# Mutations in a minibinder against phenylalanyl-tRNA synthetase subunit alpha

The binder covers a patch of strands and loops on phenylalanyl-tRNA synthetase subunit alpha from Bacillaceae, a surface that mixes acidic side chains with arginines and aromatic rings. All structures and binding outcomes here are computed rather than measured.

Target sequence: MRFEQFGFENMTGDLNRLDSLMSDYGLVRAEQWDYERVSYDRKFELKDGVFYLRVQGYAVEGDVGAHKAVIKLLVPLLGKHYYPHGLEYGEDEHFPSTLVKQCESVLAEIKKELDEFNGL

The starting binder has 78 residues and three helices: GLLVLTPAQRRMLELAEAIRENNLRFNAEKAKGDGSPASTARLEALRREKRRLNQELARYPSSPKMQDYLEAVMRRGQ

Here is the predicted structure of the unmutated complex.
């Protein structure tokens, strides 16, 4: 599932400020597999399965490995975890409506703080 | 399925594969660790290339299924 309504894909932020902001909303930075990409994940353990809210980005300036980078964000995702294959964001996935509403609320709050990064 | 691709989907896969190859080349250069000006210049060229690839890929609208496949391609052999 994609959350295109917030405009995250138009936002940039300092890596250290993004790490702190995302952590405040329970999104933990995932293990880095790409030297220019970051992923912030929040786990939801529900009766219907395990789900992750994922906010990804890539460096447009600096060096992620040195914690000195400007990150351009991507459209946020909600995925269902399938062991051992990882997350699936596909249209075939059932996402509980209460989970979707919670993710939308979290993303709205994050977006509000991202706007403040730019003095908006 | 994914065996029948639009021109846009084909380009997205080419970009994902180029990102994967860039990661392999960067990691190999970094592992040498010689710190020479030539090695530093090669690493910076790889960063500039990756940023152009990421910027182009981000301009494509993609379905959730296509995003799953692109991520798998980029991560292969990592």

Each mutant is made from, and compared with, the template, meaning the best design so far.

## K50S and E71H

With K50S and E71H, the modelled interface deteriorates sharply, and no reliable pose emerges. In the template, Lys50 on helix 2 forms a salt bridge with target Asp34, and Glu71 on helix 3 forms one with target Arg54. Serine is short and histidine mostly neutral, so both ion pairs are probably lost.

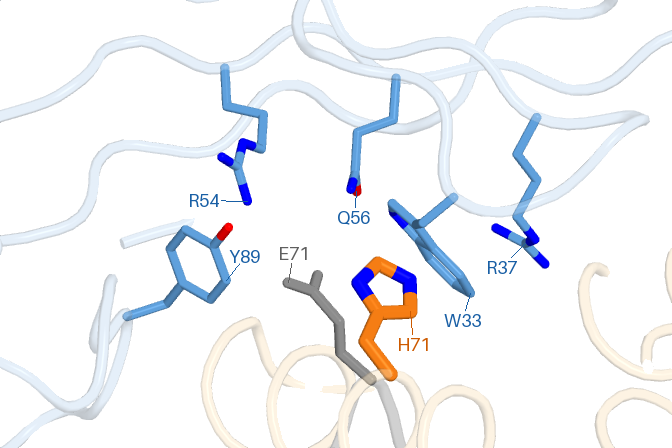
E71H, overlaid on the earlier pose near target Arg54 and Gln56, with the old side chain gray, the new one orange and target residues blue. The close-ups each come from a single predicted structure, whose polar contacts are dashed; the text counts only contacts that most of the models share.

## N23W and N54L

The N23W and N54L mutant comes out far behind in the prediction. Binder Asn23 on helix 1 and Asn54 on helix 2 hydrogen-bond to target Asp34 and Arg37, respectively. Large hydrophobic replacements suit these charged partners poorly, which may explain the uncertain docking.

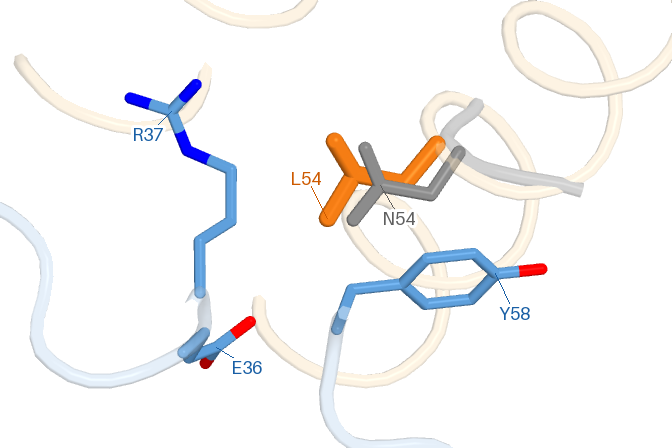
N54L beside target Glu36, Arg37 and Tyr58.

## R47L and A58P

R47L with A58P is much less likely to bind, by the model, which cannot place it confidently. Leucine cannot reproduce the salt bridges from Arg47 to target Glu36 and Asp63. Proline may also distort helix 2 where Ala58 rests against target Tyr58.

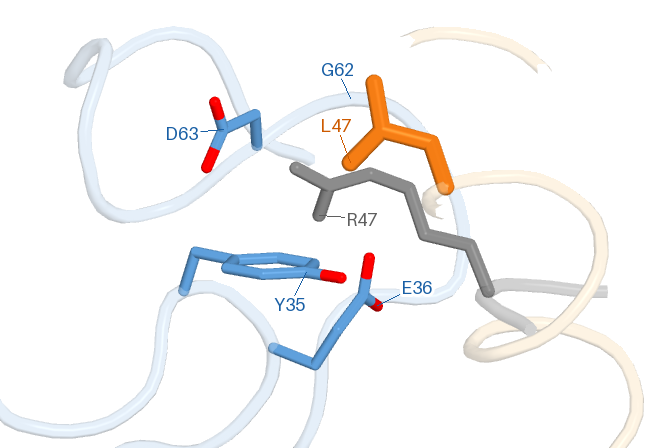
R47L beside target Glu36 and Asp63.

## E71T and R75I

Combining E71T and R75I gives a design far inferior by the score, with no dependable pose. Isoleucine would remove the repulsion between binder Arg75, which lies against target Trp33, and target Arg54. Threonine, however, gives up the attraction of Glu71 to that arginine, and both β-branched replacements may weaken helix 3.

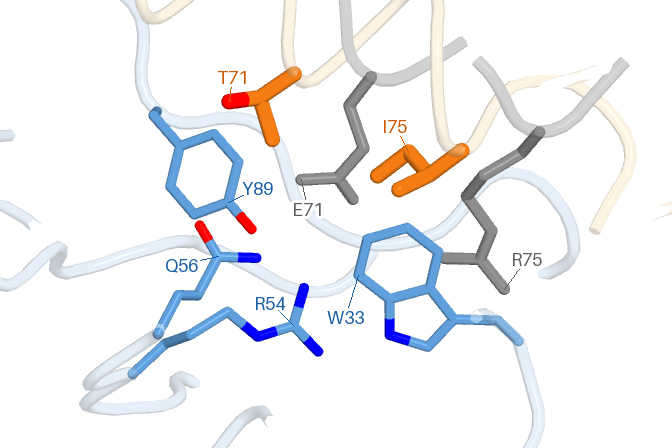
E71T and R75I near target Trp33, Arg54 and Gln56.

## R47F and P64F

The R47F and P64F mutant is expected to be a much weaker binder. Phenylalanine offers no charge to the acidic partners of Arg47. On helix 3, another ring replaces Pro64, which contacts target Arg2, Tyr89 and Gly90. Without a trustworthy pose, the two effects cannot be separated.

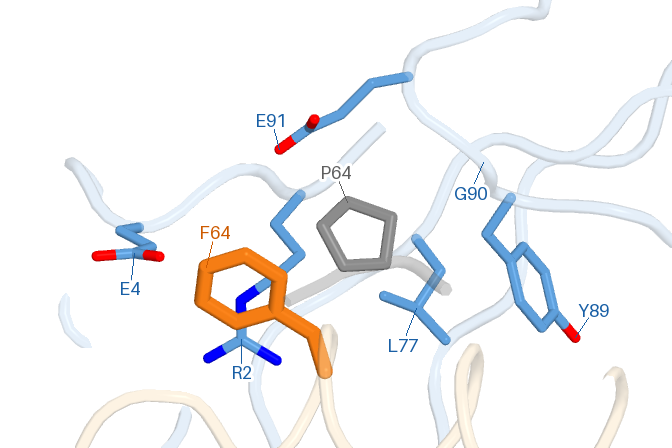
P64F, overlaid on the earlier pose near target Arg2, Tyr89 and Gly90.

## I19V and K50Y

I19V with K50Y falls far behind in the prediction and finds no settled placement. Ile19 on helix 1 only grazes target Asp34 and Arg37. The likelier cause is tyrosine at binder position 50, perhaps too long a ring for the space beside target Asp34, Tyr35 and Glu36.

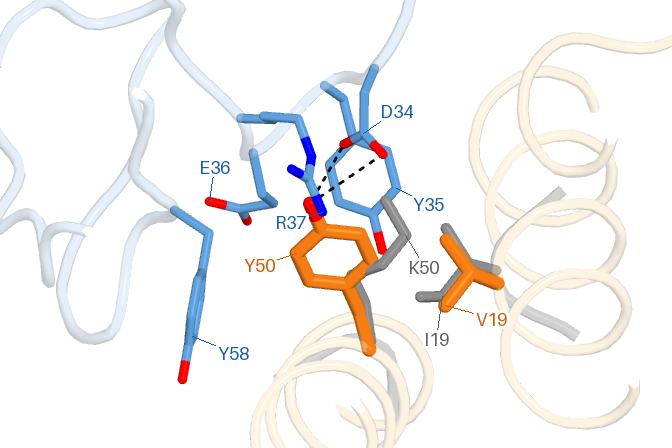
K50Y and I19V near target Asp34, Tyr35, Glu36 and Arg37.

## A58E and M74E

Under A58E and M74E, the modelled interface deteriorates severely, leaving the pose uncertain. Binder Ala58 contacts target Tyr58, while Met74 on helix 3 lies against target Trp33 and Arg37. Placing carboxylates against these aromatic rings plausibly costs both hydration and nonpolar contact.

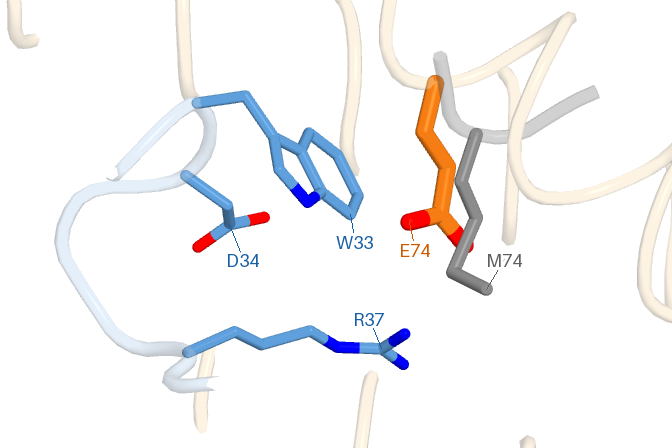
M74E beside target Trp33, Asp34 and Arg37.

## N22T and R51K

Together, N22T and R51K are far inferior by the score and yield no convincing complex. Threonine may not reach target Tyr35, the hydrogen-bond partner of binder Asn22. Arg51 on helix 2 engages both target Glu36 and the Gly62 backbone; lysine keeps the charge but lacks the broad guanidinium group suited to such bridging.

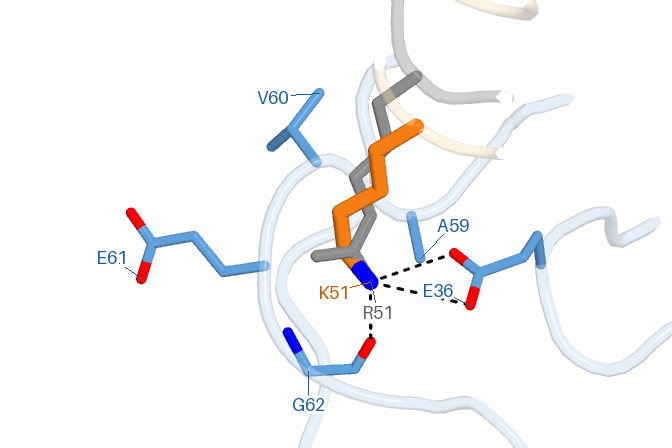
R51K beside target Glu36, Val60, Glu61 and Gly62.

## F26L and R47K

F26L and R47K make the design far less likely to bind, by the model, and its position is unresolved. Leucine removes the ring that Phe26 on helix 1 sets against target Tyr35. Lysine may span target Glu36 and Asp63 less well than Arg47.

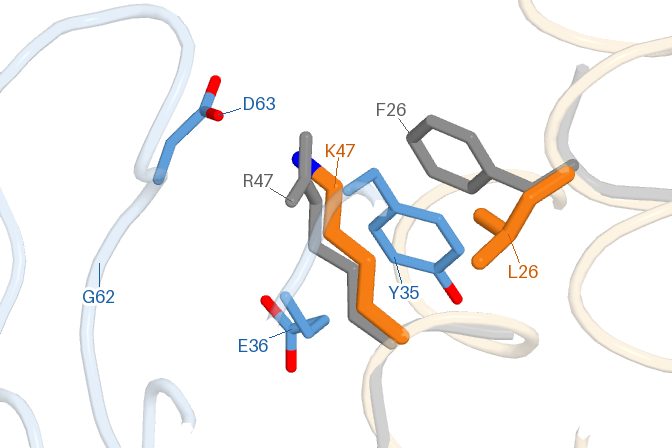
R47K and F26L, overlaid on the earlier pose near target Tyr35, Glu36 and Asp63.

## K50H and R75K

The K50H and R75K mutant comes out ahead in the prediction and becomes the template. His50 trades the salt bridge to target Asp34 for a hydrogen bond and nestles against Asp34, Tyr35 and Glu36. A compact polar ring may fit here better than serine or tyrosine, and a full positive charge seems dispensable.

Lys75 retains the contact with target Trp33 and the like charge near target Arg54. Elsewhere, binder Asn23 gains contacts with target Tyr35, while binder Lys65 loses its salt bridge to target Asp92. Neither mutation can be credited alone.

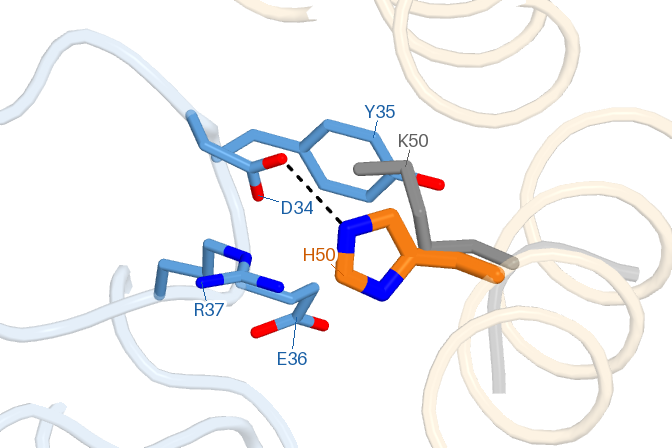
K50H beside target Asp34, Tyr35 and Glu36.

## N22L and F26E

With N22L and F26E, the design is expected to be a far weaker binder and has no credible pose. Both helix 1 positions face target Tyr35. Leucine cannot make the hydrogen bond of Asn22, and glutamate replaces the ring of Phe26 with a charge near an already acidic loop.

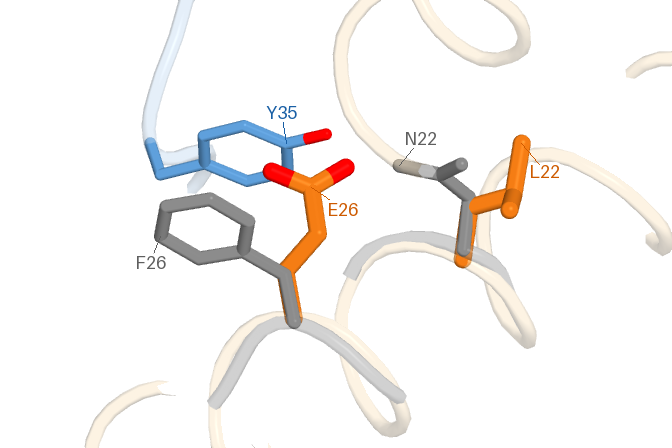
F26E and N22L, overlaid on the earlier pose beside target Tyr35.

## S62I and D68S

The modelled interface improves with S62I and D68S, and both are carried forward. Binder position 62, in a loop, keeps its hydrogen bond to target Arg2, which uses the backbone. On helix 3, Asp68 bonds to the backbone of target Tyr89 and Gly90; Ser68 keeps the Tyr89 bond and adds one to target Glu88. Removing a negative charge beside this acidic loop may help, although the mutations are not tested separately.

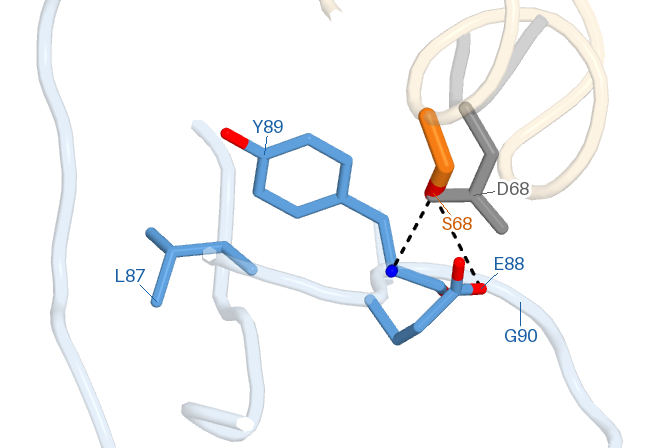
D68S beside target Glu88, Tyr89 and Gly90.

## K30E and M66N

K30E with M66N is far inferior by the score, and its docking is unreliable. Neither Lys30 on helix 1 nor Met66 on helix 3 consistently touches the target, so the contacts do not explain the result. An effect on the binder's fold is possible.

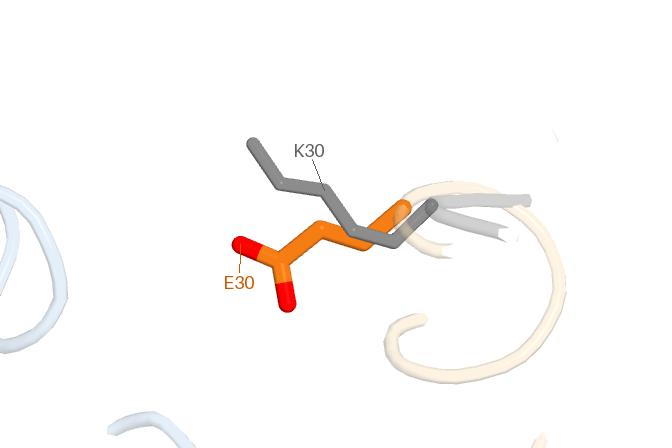
K30E, overlaid on the earlier pose, with no target residue close enough to be drawn.

## F26W and E71R

F26W and E71R leave the design well behind in the prediction. Trp26 still rests on target Tyr35. Arg71 contacts target Trp33 but loses the salt bridge to target Arg54 and the hydrogen bonds to target Gln56 and Tyr89 that Glu71 makes in the template. It also puts a positive charge beside that arginine, making charge reversal the likelier cause.

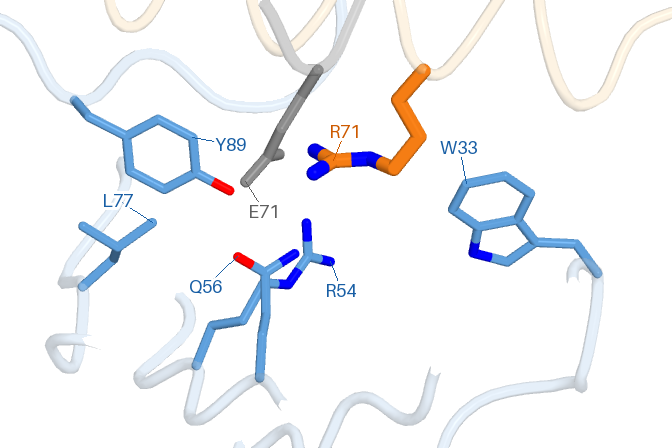
E71R near target Trp33, Arg54, Gln56 and Tyr89.

## R47E and R51P

The R47E and R51P mutant is much less likely to bind, by the model, and adopts no clear pose. Glu47 would repel target Glu36 and Asp63. Proline forfeits the hydrogen bonds from Arg51 to the backbone of target Ala59 and Gly62, and may kink helix 2.

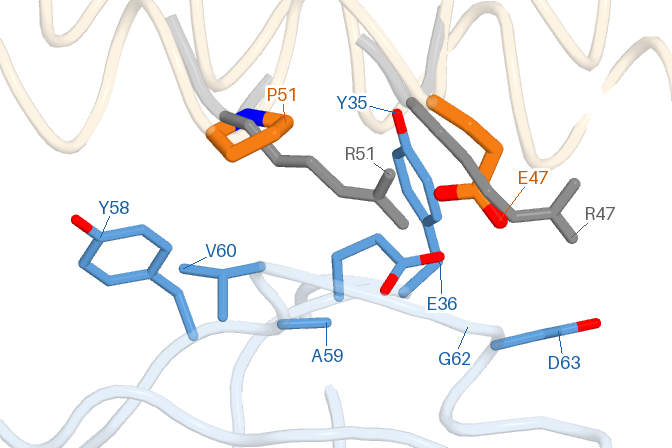
R51P and R47E, overlaid on the earlier pose near target Glu36, Gly62 and Asp63.

## E71Q and K75W

After E71Q and K75W, the modelled interface deteriorates greatly and the pose becomes doubtful. Glutamine keeps the shape of Glu71 but not its charge pairing with target Arg54, while tryptophan may crowd target Trp33. Every replacement of Glu71 fares badly, suggesting that its carboxylate matters, though none is tested alone.

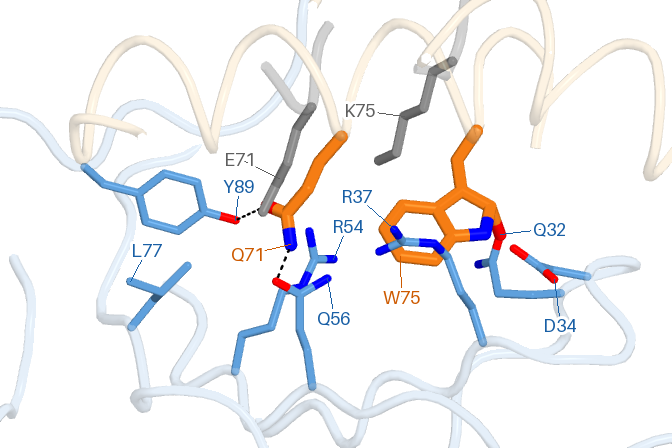
E71Q and K75W near target Arg37, Arg54 and Gln56.

## P64Y and S68N

P64Y with S68N is superior by the score and becomes the template. The pose shifts: whereas Pro64 touches target Arg2 and Tyr89, Tyr64 lies against target Tyr52, Arg54, Leu77, Leu78 and Gly79, a largely nonpolar strand surface suited to a ring. Asn68 hydrogen-bonds to target Arg54 instead of Glu88 and Tyr89, and binder Lys65 gains a salt bridge to target Glu93. The gain may reflect this whole rearrangement.

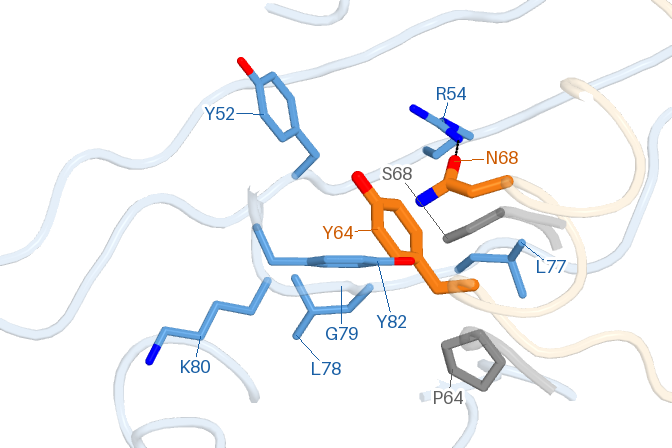
P64Y and S68N near target Tyr52, Arg54 and Leu77, with the old binder laid onto the new pose.

## L3A and Y64F

L3A with Y64F comes out about level in the prediction, so the template stays. Alanine loses the contact between Leu3, near the binder's N-terminus, and target Leu87. Phe64 touches the same target residues as Tyr64, suggesting that the hydroxyl is dispensable. The earlier setback with R47F and P64F may therefore owe more to losing Arg47, although the template differs.

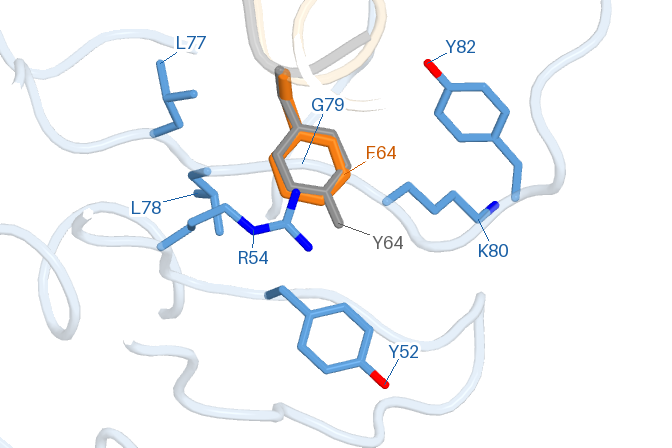
Y64F beside target Tyr52, Arg54, Leu77 and Leu78.

## What the target wants from a binder

The best design carries K50H, S62I, P64Y, D68N and R75K. It has a confidently modelled interface and is expected to be a much stronger binder than the starting design.

Final sequence: GLLVLTPAQRRMLELAEAIRENNLRFNAEKAKGDGSPASTARLEALRREHRRLNQELARYPISYKMQNYLEAVMKRGQ

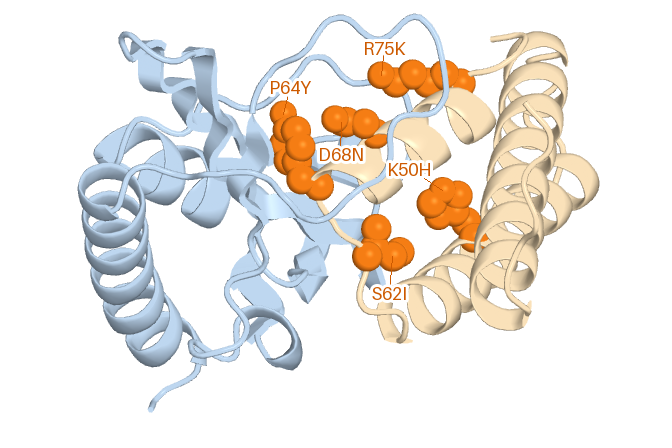
The final complex, with the target pale blue, the binder pale orange and side chains that differ from the start as orange spheres.

The predictions favor arginines at binder positions 47 and 51, facing target Glu36, Asp63 and the nearby backbone, and histidine at 50 against target Asp34 and Tyr35. They also favor retaining the hydrogen-bonding asparagines at binder positions 22, 23 and 54, and a ring at 26 against target Tyr35.

On helix 3, the preferred residues are an aromatic at 64 for the surface around target Leu77, a neutral polar side chain at 68, and glutamate at 71 near target Gln56. Binder Met74 and Lys75 cover target Trp33.

The predictions disfavor like charges across the interface, prolines in helix 2, carboxylates against the target's aromatic rings, and even lysine in place of the helix 2 arginines. Because every mutant carries a pair of mutations, these preferences for individual positions remain inferences.